# Tuning a nanobody against a plant protein

A methionine on a target loop, surrounded by nanobody side chains, marks this binding site. The target is a ubiquitin-like domain-containing protein from Rubroshorea leprosula.

Target sequence: MENLRVVLTTRAVTRYGIASGRVSASNRHFVEEMPRIPPEQKSRPFLARHMQGRRIYHLEYKRRMVGIRPKQTITGLRRFFREHGLQPGDRITLYKEEGNEMILMGQLISPLYVIHFERVNEVAAGEDPARLQAGDDHAP

Starting nanobody: QLQLVESGGGLVQAGGSLRLSCTASGSTFVMGWFRQGPGKEREFVAYILEDGRFTYYADSVKGRFTISRDNAKNTLYLQMNSLKSEDTAVYYCAAQRDYSLPDLVWGKGTRVTVSS

In silico complex, binder last:
């Protein structure tokens, strides 16, 4: 059976987020799909593999309440941001791959998440990069 | 091929401390320690990811042992405090080269003896 890859969240990184290694992820799907944070803890760790690489990243998510609304943040991203040169406006996507697991030193890790980034490249400001994939371009 | 060389084993009194080292000849994804006590099967002790931050410990050593690594020296450490007689074992350094390749590369081991 093929592993299903489910998008948990896609977020643009901010200047503050790059400096602090954080992105907000309060969208409903992320809040509902991630395991609960135990009541005695303020964060929960998870591992994510870079989609196009072999490196594993130690991340956490934190939840706090603002009134009745939950606010969740993914943290631990400074190394990922630095290693890949992310800039404000670049986007990251966190995926869950159903049934995906790994063995680290004989210990089972499940689930293993996947993180991916997309740069806001030289497309004109405000345009959707996906809409330009077929365009082309004649450089001088 | 990747090679692992342990050092730092020896005789120590119960309640004492000892620091093991393991030098790797190349880069690794995950490094860790296993041990084998007299008449026992080899058991997991701890591991640490390449970033030096994600660690995981066997319950029997939590709070007493600290794993760390120095990537500039390709060296793994195990600080063992509050040693007990049941910690007596040959300690093996192990490394996993890639997350998709679960096979481990093993050192030859270093003996730790904890006397009462």

All structures and binding effects described here are predicted by computation, not measured. Numbering is sequential along each chain, with no antibody scheme. Each mutant is built on, and compared with, the best binder so far, called the working design.

## 1. Q96T and P102S

What happens when Q96T and P102S introduce two small hydroxyl side chains?

Result: Predicted affinity decreases sharply. Binder Q96 originally hydrogen-bonds to the backbone of target I103 and M105 and rests against target L104, while binder P102 contacts target I103. The mutant has no reliable pose and is dropped. Threonine may be too short to reach that backbone, though either mutation could be responsible.

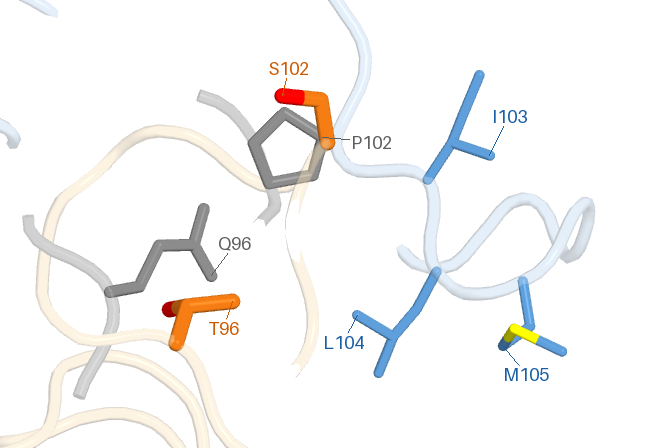
Q96T and P102S beside target I103, L104 and M105, with old side chains gray, new ones orange and target residues blue. The close-ups each come from a single predicted structure, whose polar contacts are dashed; the discussion ignores those that don't recur across predictions.

## 2. F54Y and S100I

How does the binder fare when F54Y adds a hydroxyl and S100I trades one for hydrophobic bulk?

Result: Predicted affinity increases, and this mutant becomes the working design. Either ring at binder position 54 lies against target L47 and H58. Binder I100 meets target R54, whereas serine has no steady partner. Covering the arginine's hydrocarbon stem may help, but the pair shares the credit.

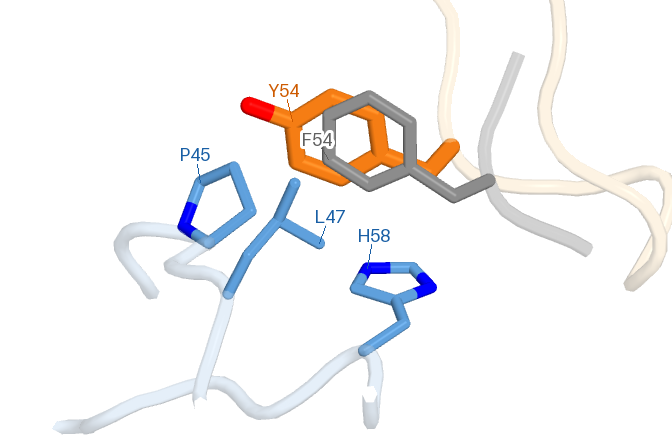
F54Y with target P45, L47 and H58.

## 3. F29M

What follows when F29M replaces a rigid ring with a flexible chain?

Result: The mutant is predicted to bind more tightly and is carried forward. Binder F29 sits against target I56, while methionine only grazes target R55, so the contacts do not explain the gain.

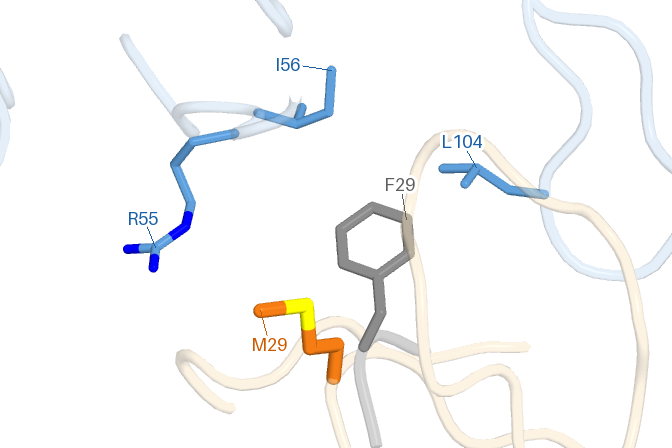
F29M with target R55, I56 and L104.

## 4. Y54F and P102D

How does removing a hydroxyl with Y54F combine with adding a charge through P102D?

Result: Predicted affinity is much lower, so neither is kept. The ring retains its partners. Binder position 102 exchanges contact with target I103 for a salt bridge to target R54, and binder Q96 loses its contact with target L104. The bridge may not repay the lost packing along this strand, although Y54F could also contribute.

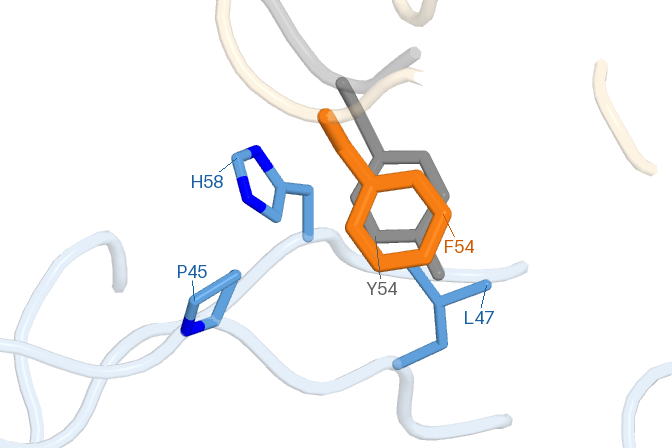
Y54F with target P45, L47 and H58.

## 5. Y54F and Q96I

What if Y54F comes with Q96I, which replaces an amide with a branched hydrocarbon?

Result: The pair is predicted to be very harmful and is set aside. No dependable pose emerges. Isoleucine's side chain cannot make glutamine's hydrogen bonds to the target backbone, a plausible cause that is not separated from Y54F.

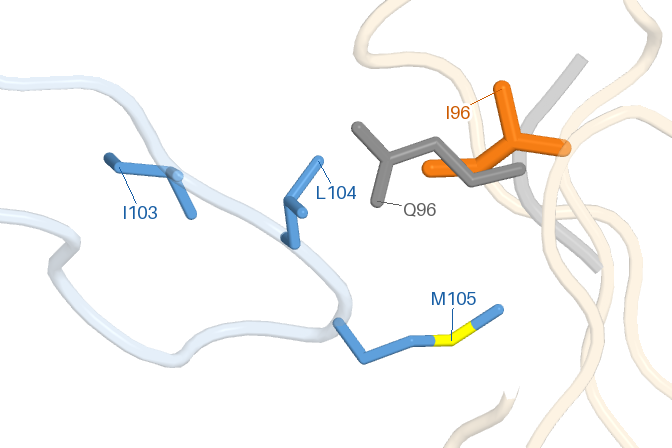
Q96I, overlaid on the earlier pose, with target I103, L104 and M105.

## 6. Q96F and Y99V

What do two nonpolar replacements, Q96F and Y99V, do?

Result: The mutant is predicted to bind far more weakly and is discarded. Its placement is uncertain. Phenylalanine also lacks the amide that binds the target backbone, and valine removes the binder ring lying against target I56. Either loss may matter.

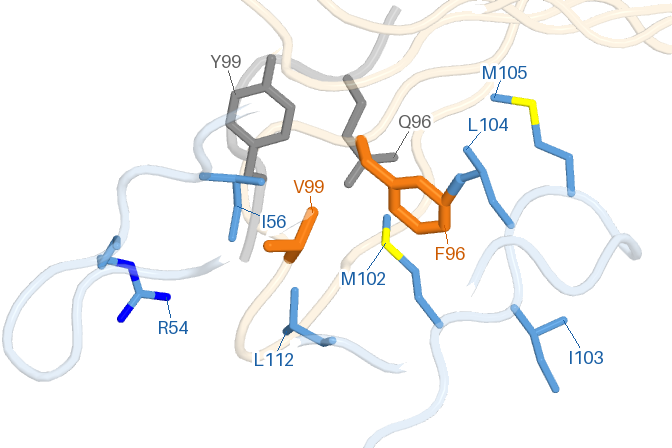
Q96F and Y99V with target residues including I56, I103, L104 and M105.

## 7. Q96V and L101D

How does a compact valine, Q96V, perform alongside an acid, L101D?

Result: Predicted affinity decreases steeply, leaving the working design unchanged. The mutant cannot be placed with confidence. Since binder L101 only brushes target R54, losing binder Q96's hydrogen bonds seems the likelier cause.

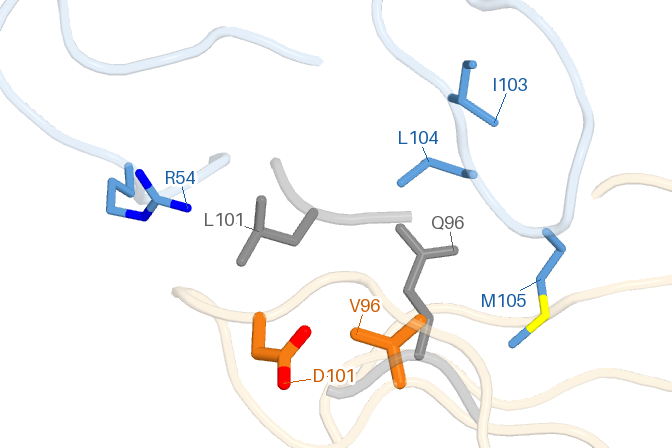
Q96V and L101D, overlaid on the earlier pose, with target R54, I103, L104 and M105.

## 8. Y54F and L104I

What comes of two conservative mutations, Y54F and L104I?

Result: Predicted affinity is far lower, and both are dropped. Binder F54 still meets target L47 and H58, and binder I104 still meets target M105. However, binder Q96 shifts its packing from target L104 to M105, and binder Y99 picks up target L104. These modest shifts do not readily explain so large a loss.

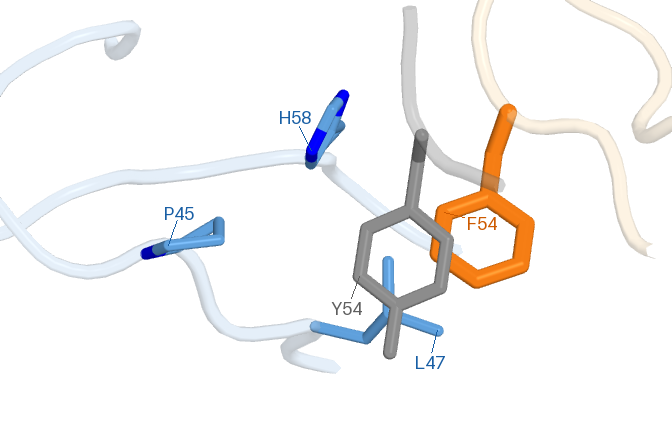
Y54F beside target P45, L47 and H58.

## 9. Y99R

What happens when Y99R swaps an aromatic ring for a positive charge?

Result: The mutation is predicted to be strongly harmful and is not kept. Binder Y99 leans on target I56, whereas the mutant has no trustworthy pose. Repulsion from nearby target R54 and R55 is a reasonable inference.

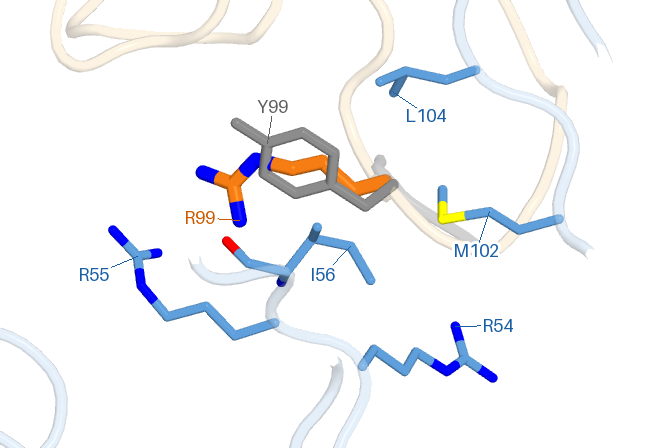
Y99R with target R54, R55, I56, M102 and L104.

## 10. Y47R and D51M

How does the binder respond when Y47R adds a base and D51M removes an acid?

Result: It is predicted to bind much more weakly, so the working design stands. Binder Y47 covers target L104, M105 and Q107, and binder D51 hydrogen-bonds to target H58. The mutant's pose is unresolved. Arginine probably suits that largely nonpolar patch poorly, and methionine cannot replace the acid's hydrogen bond.

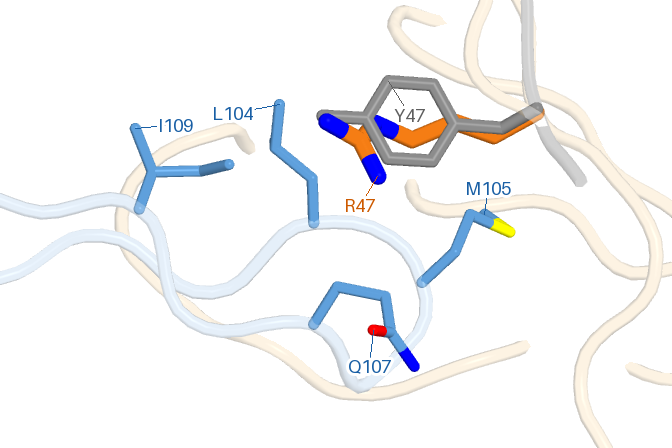
Y47R with target L104, M105, Q107 and I109.

## 11. E50Y and Y54Q

What if E50Y adds one tyrosine while Y54Q removes another?

Result: Predicted affinity decreases, and the pair is left behind. Binder position 50 gives up a salt bridge to target R79 for a glancing contact with target H58. Binder position 54 leaves target L47 and H58 for P45. New contacts elsewhere, including a salt bridge from binder R53 to target E60, apparently fail to compensate.

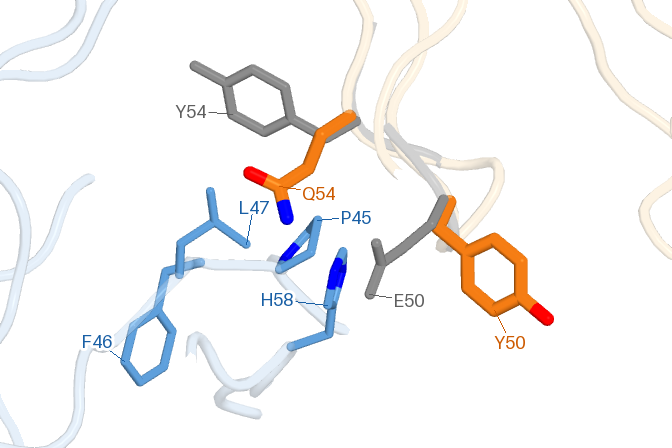
E50Y and Y54Q with target P45, F46, L47 and H58, the old binder overlaid on the new pose.

## 12. Y99G

What does removing a side chain altogether, through Y99G, do?

Result: Predicted affinity is higher, giving a new working design. The ring's contact with target I56 gives way to a backbone-to-backbone hydrogen bond with target R54. Binder I100 gains target R49, while binder L49 loses target L47. Glycine's flexibility may let the binder loop settle closer to the target loop.

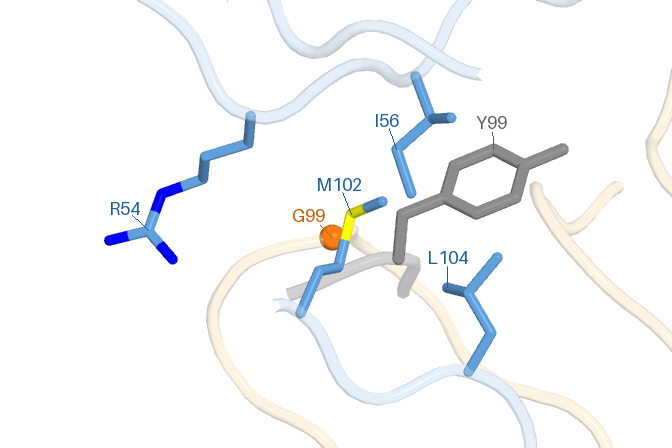
Y99G with target R54, I56, M102 and L104.

## 13. I100A

How does trimming the next side chain, through I100A, turn out?

Result: Predicted affinity decreases greatly, so isoleucine stays. Binder I100 nestles against target R49 and R54, and the alanine mutant has no convincing pose. A methyl group is probably too small to span both arginines.

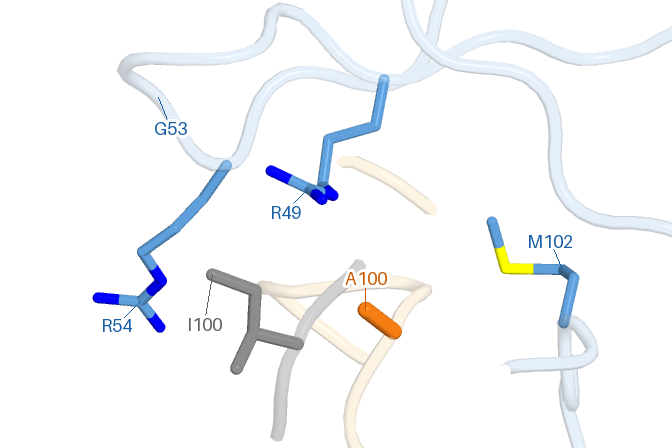
I100A with target R49, G53, R54 and M102.

## 14. E50D and L101D

What follows when E50D shortens one acid and L101D adds another?

Result: The pair is predicted to be helpful and joins the working design. Binder D50 keeps glutamate's salt bridges to target R55 and R79 but no longer packs against the latter. Binder D101, like leucine, only skims target R54. Extra negative charge may suit these arginines, though neither mutation is isolated. L101D's presence here also points toward Q96V as the problem in mutant 7.

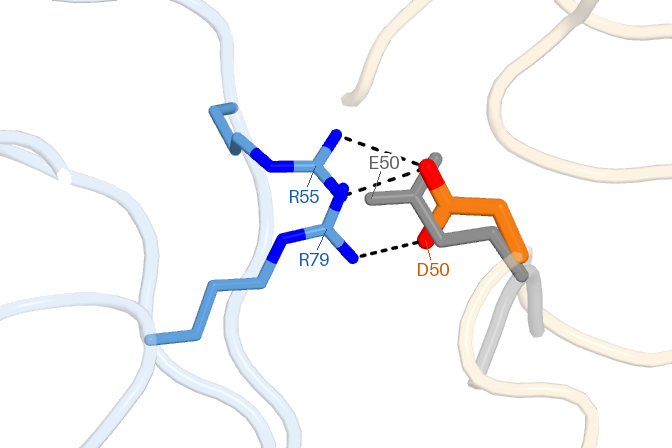
E50D with target R55 and R79.

## 15. M29E and A94F

How do a further acid, M29E, and a bulky ring, A94F, fare together?

Result: The mutant is predicted to bind far more weakly and is rejected. It lacks a reliable pose. Binder M29 now lies against target R55 and I56, and binder A94 lightly touches target M105. Glutamate may sit poorly beside the isoleucine, or phenylalanine may crowd the interface.

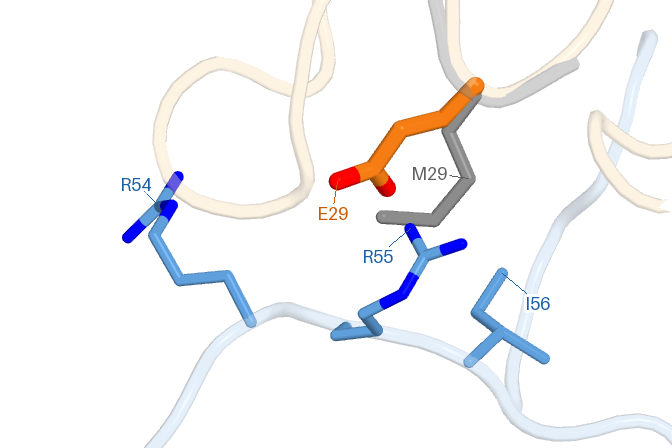
M29E, overlaid on the earlier pose, with target R54, R55 and I56.

## 16. Y54K and D98E

What happens when Y54K introduces a base and D98E lengthens an acid?

Result: Predicted affinity is much lower, and neither is adopted. Binder Y54 covers target P45, L47 and H58, while binder D98 lies against target R54 and forms a salt bridge with it. The mutant's placement is doubtful. Lysine lacks a flat packing face, and glutamate may misalign the bridge.

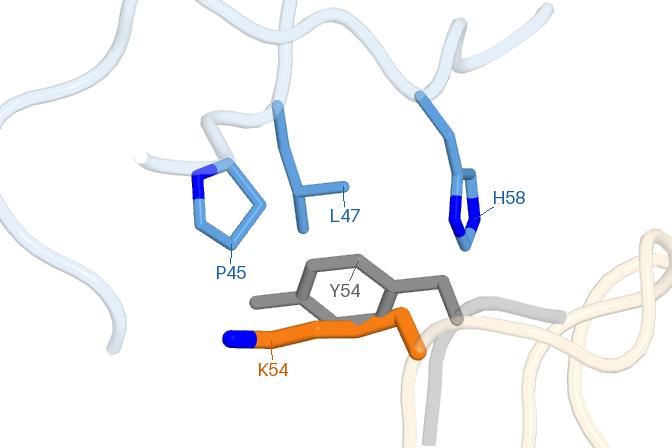
Y54K with target P45, L47 and H58.

## The final design

Mutant 14 is the best overall, with far higher predicted affinity than the start and a confidently modelled interface. It carries F29M, E50D, F54Y, Y99G, S100I and L101D.

Final sequence: QLQLVESGGGLVQAGGSLRLSCTASGSTMVMGWFRQGPGKEREFVAYILDDGRYTYYADSVKGRFTISRDNAKNTLYLQMNSLKSEDTAVYYCAAQRDGIDPDLVWGKGTRVTVSS

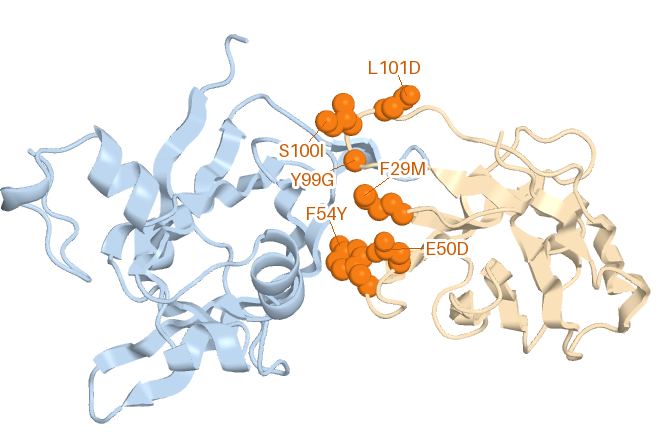
The final complex, with the target pale blue, the binder pale orange and side chains that differ from the start as orange spheres.

## What this target wants

The predictions favor a hydrophobic surround for target M105, supplied by binder V30, F34, F44, Y47 and L104. They also favor glutamine at binder position 96, hydrogen-bonding to the target backbone. Every mutant replacing it fares much worse, although each carries a second mutation.

Near the target's arginines, the favored binder combines acids at 50 and 98 for salt bridges, glycine at 99 for backbone contact and a sizeable hydrophobic side chain at 100. Methionine is preferred to phenylalanine at binder position 29, and tyrosine at 54 appears to suit target P45, L47 and H58.

The predictions argue against arginine at binder position 99 and alanine at 100. On evidence from paired mutations only, they also discourage replacing binder Y47, Y54, Q96 or P102.